# Reading the interface of a minibinder, edit by edit

The target is the molybdate ABC transporter substrate-binding protein from Paraglaciecola: MKLQNIFVASILGIFVSFTTLAESAHLAVAANFRQCMQALVTELEKESNHRYVLSFGSSGKFYGQILHGAPFDMFFSADVVKPLAVSDAGLGVSNSRFTYAIGRLTLVSRFKKSALELEQILINGAFNKVSIANPKFAPYGMASLEVLEHLNRLDESKSKWVLGENIAQAYQFVDSGNADLGFVALSQVMLEQKYTGSYWLIPSSWYKPIQQQAIILNKAKSNSAALALINFIHSKKGNEILTNYGYLTLENNPV

The starting design is a helical minibinder of 63 residues: MKEFWELQFKINEVLNKGGSEKDYAEFDYLEDKYLKNYMDGYDEEKIKKYFKKLEEFYERISQ

Here is the predicted structure of the unmutated complex.
């Protein structure tokens, strides 16, 4: 009698246990954040049944896609302006904007040069071609222009620009030799095992802080995969991953 | 444009599982061509052309 009751309860528990709460989230991710987001998602997927599909591109391209009805769950921009514009257009969940990272701008060369040499080359305008992410679409491209303006090199350098559609393409132009120098994200050179050139971390006072904000889009209002990612990014492990990829965190670097 | 969003998701789903830098660059190029011809002066022939190229790309990376 009692043994049969235990067996029935075990069978009922087994059927309930087969319910899964796995969700999927499609993330629009600014190109500078690609390697870092891949690392964040890889670690988070070890700890959950959630799955993440990542689209990479410029923040401006994703803004345009979102305005045209792209069904992303979250948008990870390289600036504040575009998440705010998405919110103002009524396409984001109210009060869901947050700063997930503070980006840092670097100057790279495929040739062996010291950081001091790179600094002097930029200051003196002693370069032929410089790769820049298109400032129309890429916040890192706008920051690059702010650096050139800080140096009084903006107008004279225009004939030397090699524009990439995003920061990943801007990096490839230097790597391929189509440009002598490039403005890129620090995160792109933190994988130094692949990078055989040189780089110089540009002083943060030469450009406006690159606050990178995310927003939850209306489709994802109740998406537990989106919430889990937000919580992971703010966790100790998430912050360690951000720092390892060359980002400053808001918790340690309030703006 | 609904069909494009679904294809974009599926392509990224495959690429995220081990796509090369070359694969991501080819997808970025085709996607930009499709979207430019859709959003900037709507060119139906080029939209159809690049949508077909995206479908062929998806088939190739999915094998």
């Amino acid at each position: 009698m009692k043994l049969q009751n235990i067996f029935v309860a075990s069978i009922l528990g087994i059927f309930v246990s087969f319910t899964t709460l796995a969700e999927s989230a499609h993330l629009a991710v600014a190109a500078n954040f690609r390697q870092c987001m891949q690392a964040l998602v890889t670690e988070l997927e070890k700890e959950s049944n959630h799955r993440y599909v990542l689209s990479f591109g410029s923040s401006g391209k994703f803004y345009g896609q979102i305005l045209h009805g792209a069904p992303f769950d979250m948008f990870f921009s390289a600036d504040v302006v575009k998440p705010l514009a998405v919110s103002d257009a009524g396409l984001g969940v109210s009060n869901s904007r947050f700063t997930y990272a503070i980006g840092r701008l670097t100057l790279v060369s495929r040739f062996k040069k010291s950081a001091l040499e790179l600094e002097q080359i930029l200051i003196n305008g002693a370069f032929n071609k410089v790769s820049i992410a298109n400032p129309k679409f890429a916040p890192y491209g706008m920051a690059s222009l702010e650096v050139l303006e800080h140096l009084n090199r903006l107008d004279e350098s225009k004939s030397k620009w090699v524009l990439g559609e995003n920061i990943a393409q801007a990096y490839q132009f230097v790597d391929s030799g189509n440009a002598d120098l490039g403005f890129v994200a620090l995160s792109q050179v933190m994988l130094e095992q692949k990078y055989t050139g040189s780089y110089w971390l540009i002083p943060s006072s030469w450009y406006k802080p690159i606050q990178q904000q995310a927003i939850i889009l209306n489709k994802a209002k109740s998406n537990s995969a989106a919430l889990a990612l937000i919580n992971f990014i703010h966790s100790k492990k998430g912050n360690e991953i951000l720092t390892n990829y060359g980002y400053l965190t808001l918790e340690n670097n309030p703006v | 444009m609904k069909e494009f969003w679904e294809l974009q998701f599926k392509i990224n789903e495959v690429l995220n599982k081990g796509g090369s830098e070359k694969d991501y660059a080819e997808f970025d190029y085709l996607e930009d061509k499709y979207l430019k011809n859709y959003m900037d002066g709507y060119d139906e022939e080029k939209i159809k052309k690049y949508f077909k190229k995206l479908e062929e790309f998806y088939e190739r990376i999915s094998q």

The binder's first helix lies across the target's strand from Val53 to Ser55 and reaches its loop from Gly69 to Phe72. The second helix faces target Arg34, Phe56, Lys61 and His68, and both helices meet target Gln65. All structures and changes in binding described here come from computation, not experiment.

## 1. Trp5Asn, Asn12Trp, Asn16Leu

Binder Trp5 covers target Gln65 and Gly69 through Pro71, while Asn12 and Asn16 hydrogen-bond to target Ser55 and the Leu54 backbone. What happens when polar and nonpolar roles are reversed?

The variant is predicted to bind far worse. It cannot be placed reliably, so we can only suspect that the loop cover or strand bonds are missed.

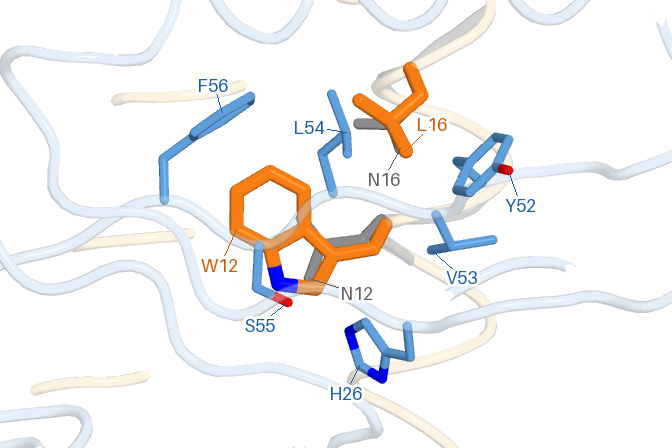
Asn12Trp and Asn16Leu, overlaid on the earlier pose near target Leu54 and Ser55, with old side chains gray, new ones orange and target residues blue. Each close-up shows one of several predicted models, with close polar atoms joined by dashes; the discussion ignores those that don't recur across predictions.

## 2. Asn12Leu, Leu35Val

Binder Asn12 bonds to target Ser55, and Leu35 rests against target Gln65. Will leucine and valine serve in their places?

The calculation strongly disfavors them. Leu12 still touches target Leu54 and Ser55, but the hydrogen bond is gone, and Val35 scarcely reaches its partner. Covering a hydroxyl with hydrocarbon may be costly.

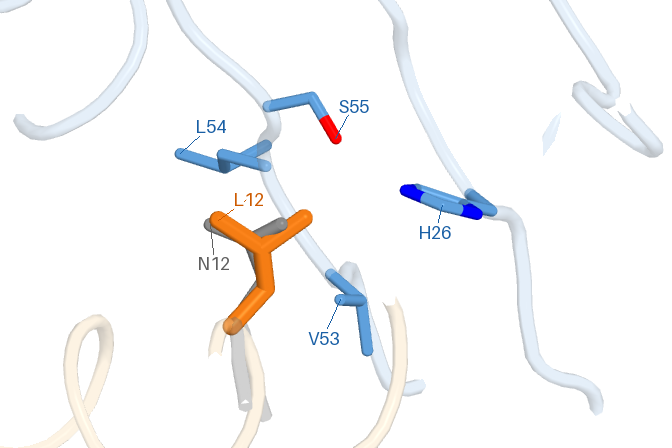
Asn12Leu beside target Leu54 and Ser55.

## 3. Asn12Ile, Tyr24Asn

Suppose isoleucine replaces binder Asn12 at target Ser55, while Tyr24 gives up its ring against target Phe56. Which way does the prediction move?

Sharply toward worse binding. Ile12 touches only target Val53, Asn24 finds no lasting partner, and binder Glu21 loses its salt bridge to target Arg34. Either edit could be responsible.

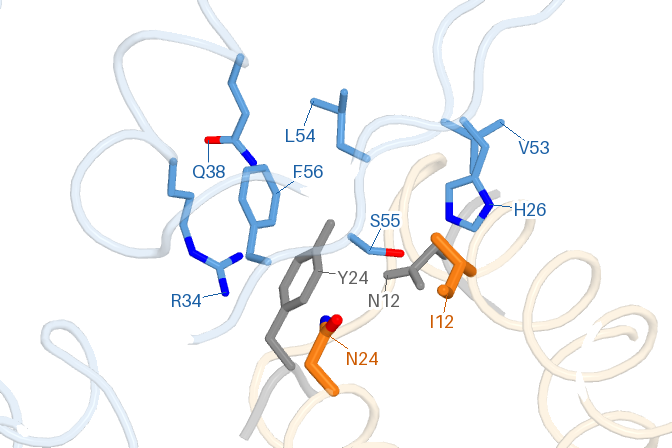
Asn12Ile and Tyr24Asn with target Val53, Ser55 and Phe56.

## 4. Trp5Gln, Asp32Trp, Leu35Gly

Binder Trp5 lies on the target loop, Asp32 pairs with target Lys61, and Leu35 meets target Gln65. Can the tryptophan move to the other helix, with a glycine nearby?

This combination is heavily disfavored by the calculation, and no dependable pose emerges. Uncovering the loop is one plausible cost; another is glycine's tendency to loosen helices.

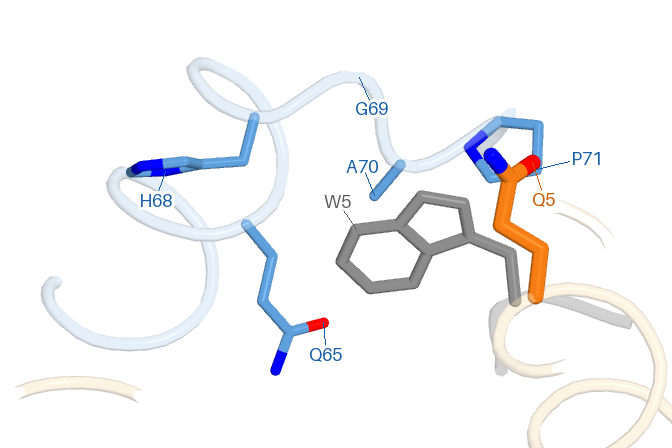
Trp5Gln, overlaid on the earlier pose near target Gln65, Ala70 and Pro71.

## 5. Asn12Lys, Met39Tyr

What about larger side chains where binder Asn12 meets target Ser55 and Met39 touches target Gln65 and His68?

Predicted binding is much worse. Tyr39 gains a hydrogen bond to the target's His68 backbone, but Lys12 makes none to target Ser55, and binder Gln8 loses its hold on target Gln65 and Phe72. The long lysine may displace the first helix.

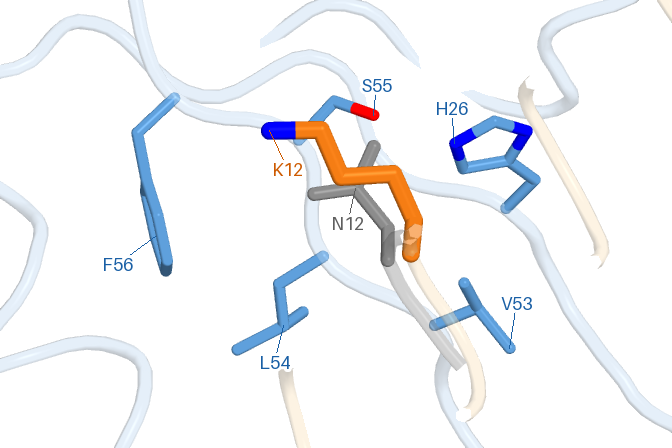
Asn12Lys beside target Val53 and Ser55.

## 6. Glu13Arg, Asp32Asn, Leu35Ser

Binder Glu13 touches target Val53, Leu35 touches target Gln65, and Asp32 sits between the target's positive Lys61 and negative Glu165. How much do these charges and this leucine matter?

The calculation is about indifferent, so the start remains the working design. Arg13 keeps its contact, Asn32 leans on target Glu165, and Ser35 disengages. Relief from repulsion may offset the lost salt bridge.

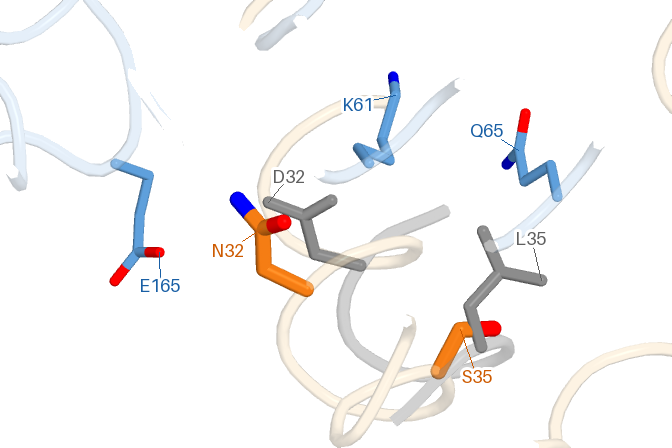
Asp32Asn and Leu35Ser with target Lys61, Gln65 and Glu165.

## 7. Trp5Phe, Gln8Lys, Phe9Glu

Beside the loop-covering Trp5, binder Gln8 bonds to target Gln65 and Phe9 lies against target His26 and Val53. How do a smaller ring and two charges fare?

They are predicted to bind far worse. Phe5 keeps most of the loop contact, but Lys8 lacks the hydrogen bond and Glu9 leaves target Val53. The charges seem the likelier cause.

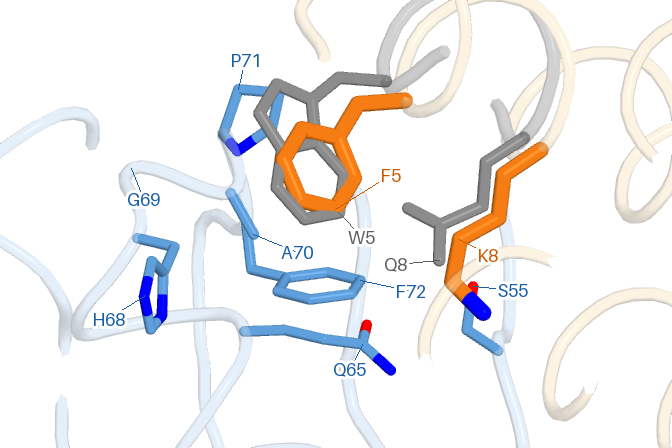
Trp5Phe and Gln8Lys with target Gln65, Pro71 and Phe72.

## 8. Asn16Met, Glu21Arg, Asp32Met

Binder Asn16 bonds to the target's Leu54 backbone, while Glu21 and Asp32 pair with target Arg34 and Lys61. What do two methionines and a reversed charge bring?

A large drop in predicted binding. Met16 spreads over target Tyr52 through Leu54, Arg21 turns to target Asp175 and Glu192, and Met32 holds nothing. The new contacts apparently do not repay the lost polar ones.

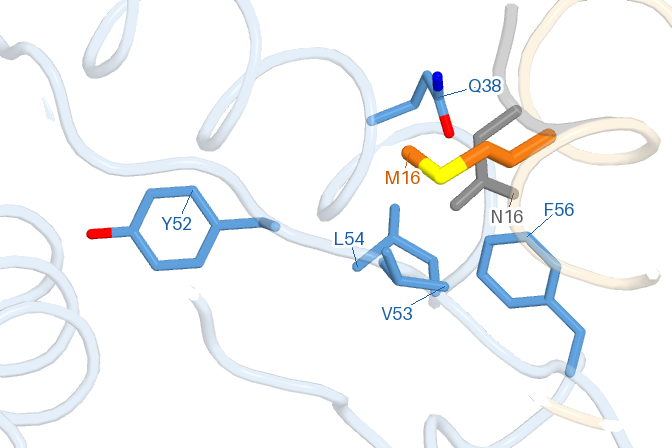
Asn16Met beside target Tyr52, Val53 and Leu54.

## 9. Asn12Thr, Met39Leu

Binder Asn12 touches target Leu54 and Ser55, and Met39 spans target Gln65 and His68. Where do threonine and leucine take us?

The pair is favored by the calculation and enters the working design. Thr12 nestles against target Val53 and Ser55, Leu39 keeps target His68, and binder Asp28 pairs with target Lys61. The hydrogen bond at position 12 and the Glu21 salt bridge disappear, so a compact fit may count for more.

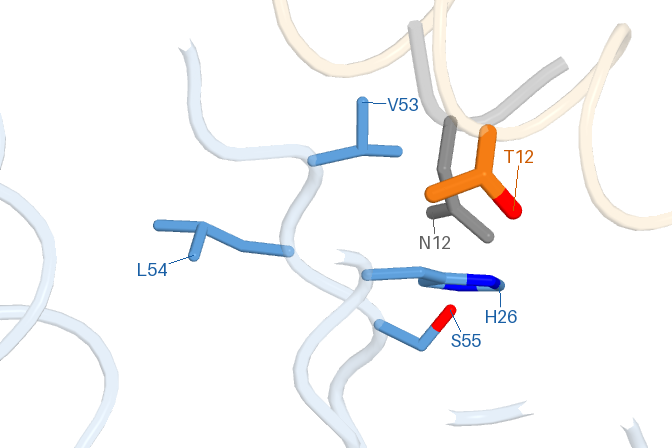
Asn12Thr beside target Val53 and Ser55.

## 10. Thr12Tyr, Leu35Gln

Binder Thr12 now lies on the target strand, and Leu35 on target Gln65. What if both carry polar groups with a longer reach?

The variant is predicted to bind worse. Yet Tyr12 bonds to the target's Phe56 backbone and Gln35 to target Gln65. These contacts do not explain the loss, though bulk at position 12 is again suspect.

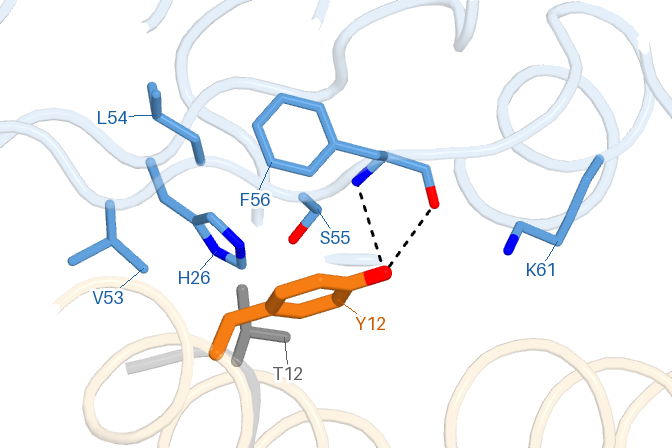
Thr12Tyr with target Leu54, Ser55 and Phe56.

## 11. Trp5Phe, Glu31Ser, Leu39Tyr

Binder Trp5 covers the loop, Glu31 engages target Lys61 and Gln65, and Leu39 meets target His68. What follows from shrinking the first two and enlarging the third?

The result is strongly disfavored by the calculation. Both rings retain the old contacts, but Ser31 reaches nothing, and binder Asp28 also releases target Lys61. Depriving that lysine of acidic partners may be the cost.

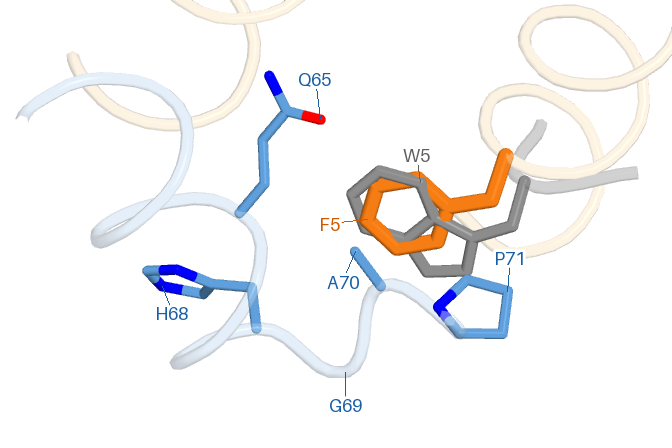
Trp5Phe with target Gln65, Gly69 and Pro71.

## 12. Phe9Tyr, Thr12Ser, Phe57Leu

Binder Phe9 touches target His26 and Val53, Thr12 touches target Val53 and Ser55, and Phe57, in the third helix, has no regular target partner. Do these modest edits register?

They do: the variant is predicted to bind better and becomes the working design. Tyr9 bonds to target Ser24 and Ser12 to target Ser55. Binder Glu21 regains its salt bridge, while Asp28 and Glu31 lose theirs. Serine plausibly supplies a bond without crowding, though no edit is tested alone.

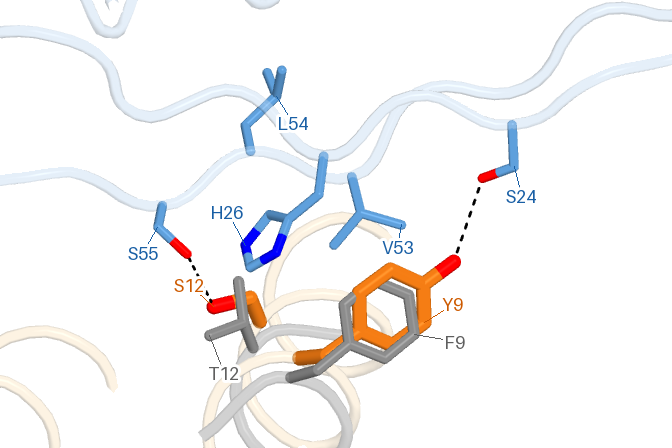
Thr12Ser and Phe9Tyr with target Ser24, His26 and Ser55.

## 13. Gln8Phe, Tyr24Glu, Asp32Ile

Binder Gln8 bonds to target Gln65, Tyr24 rests on target Phe56, and Asp32 pairs with target Lys61. Can each take a different kind of chemistry?

Together they are predicted to bind far worse. The pose is too uncertain to read, but each edit removes a group that seemed matched to its partner.

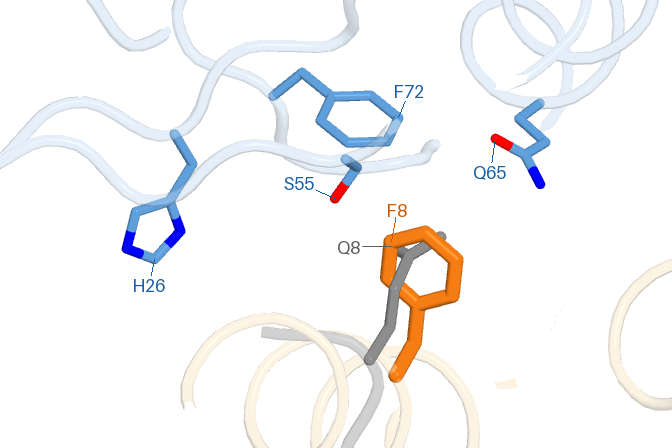
Gln8Phe near target Gln65 and Phe72.

## 14. Trp5Phe, Lys36Thr

Binder Trp5 still covers the loop, while Lys36 makes no lasting target contact. What should we expect from shrinking both?

The calculation favors this variant, and both edits join the working design. Phe5 keeps the loop and adds target His68, Thr36 bonds to target Lys61, and binder Asp28 bonds to target Gln169, although Tyr9 loses its hydrogen bond. Trp5Phe also appeared in two disfavored variants, so its companions seem to matter; removing a positive charge near target Lys61 may help.

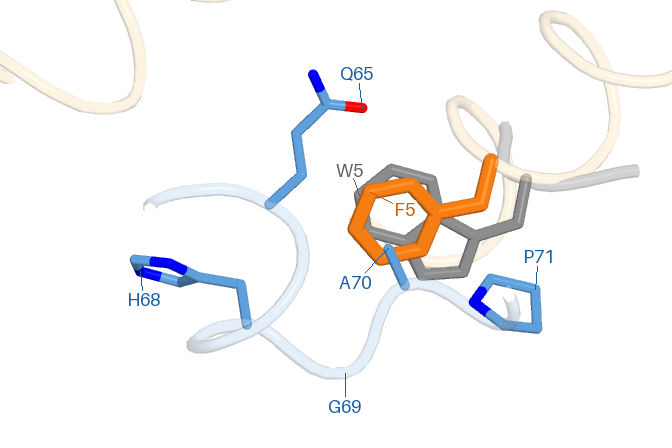
Trp5Phe with target His68, Ala70 and Pro71.

## 15. Phe5Tyr, Leu35Arg

Binder Phe5 sits on the loop, and Leu35 against target Lys61 and Gln65. How do an added hydroxyl and a positive charge change things?

Predicted binding falls steeply. Tyr5 bonds to the target's Gln65 backbone and Arg35 pairs with target Glu165, but binder Asp32 loses its salt bridge, and binder positions 1 and 5 leave target His68. Arginine may upset the charge balance around target Lys61.

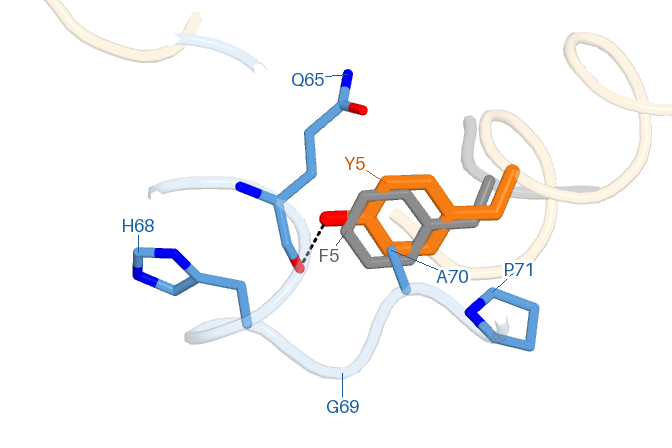
Phe5Tyr with target Gln65, His68 and Pro71.

## What the target asks of a binder

The best design is variant 14, predicted to bind far better than the start: MKEFFELQYKISEVLNKGGSEKDYAEFDYLEDKYLTNYLDGYDEEKIKKYFKKLEELYERISQ

It carries Trp5Phe, Phe9Tyr, Asn12Ser, Lys36Thr, Met39Leu and Phe57Leu.

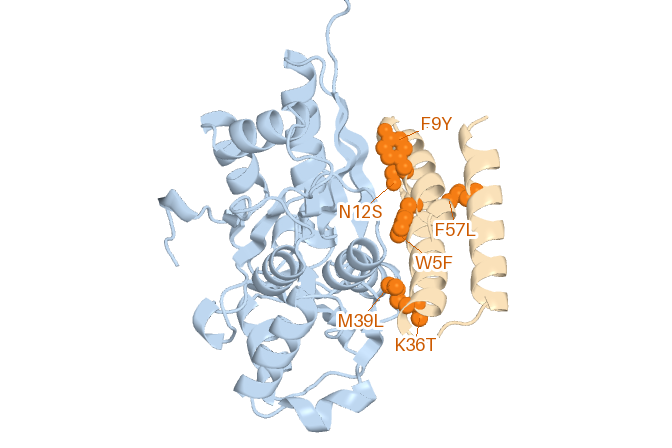
The final complex, with the target pale blue, the binder pale orange and side chains that differ from the start as orange spheres.

On the binder's first helix, the predictions favor a nonpolar ring at position 5 over the target loop, an aromatic at 9 against target His26 and Val53, and a small polar residue at 12 facing target Ser55. Every favored variant retains binder Gln8 and Asn16, which bond to target Gln65 and the Leu54 backbone.

On the second helix, they favor keeping Glu21 opposite target Arg34 and Tyr24 on target Phe56, with leucine at 39 against target His68. Target Lys61 is best served by the binder's acidic Asp32, nonpolar Leu35 and hydrogen-bonding Thr36, although a variant with Asn32 and Ser35 is tolerated.

The calculations argue against bulky or purely hydrocarbon side chains at 12, amides at 5, charges at 8 and 9, hydrophobic residues at 32, arginine at 35 and tyrosine at 39. Because edits always came in groups, each preference is an inference. Several disfavored variants gain hydrogen bonds or salt bridges, so weigh any new contact against what the rest of the interface gives up.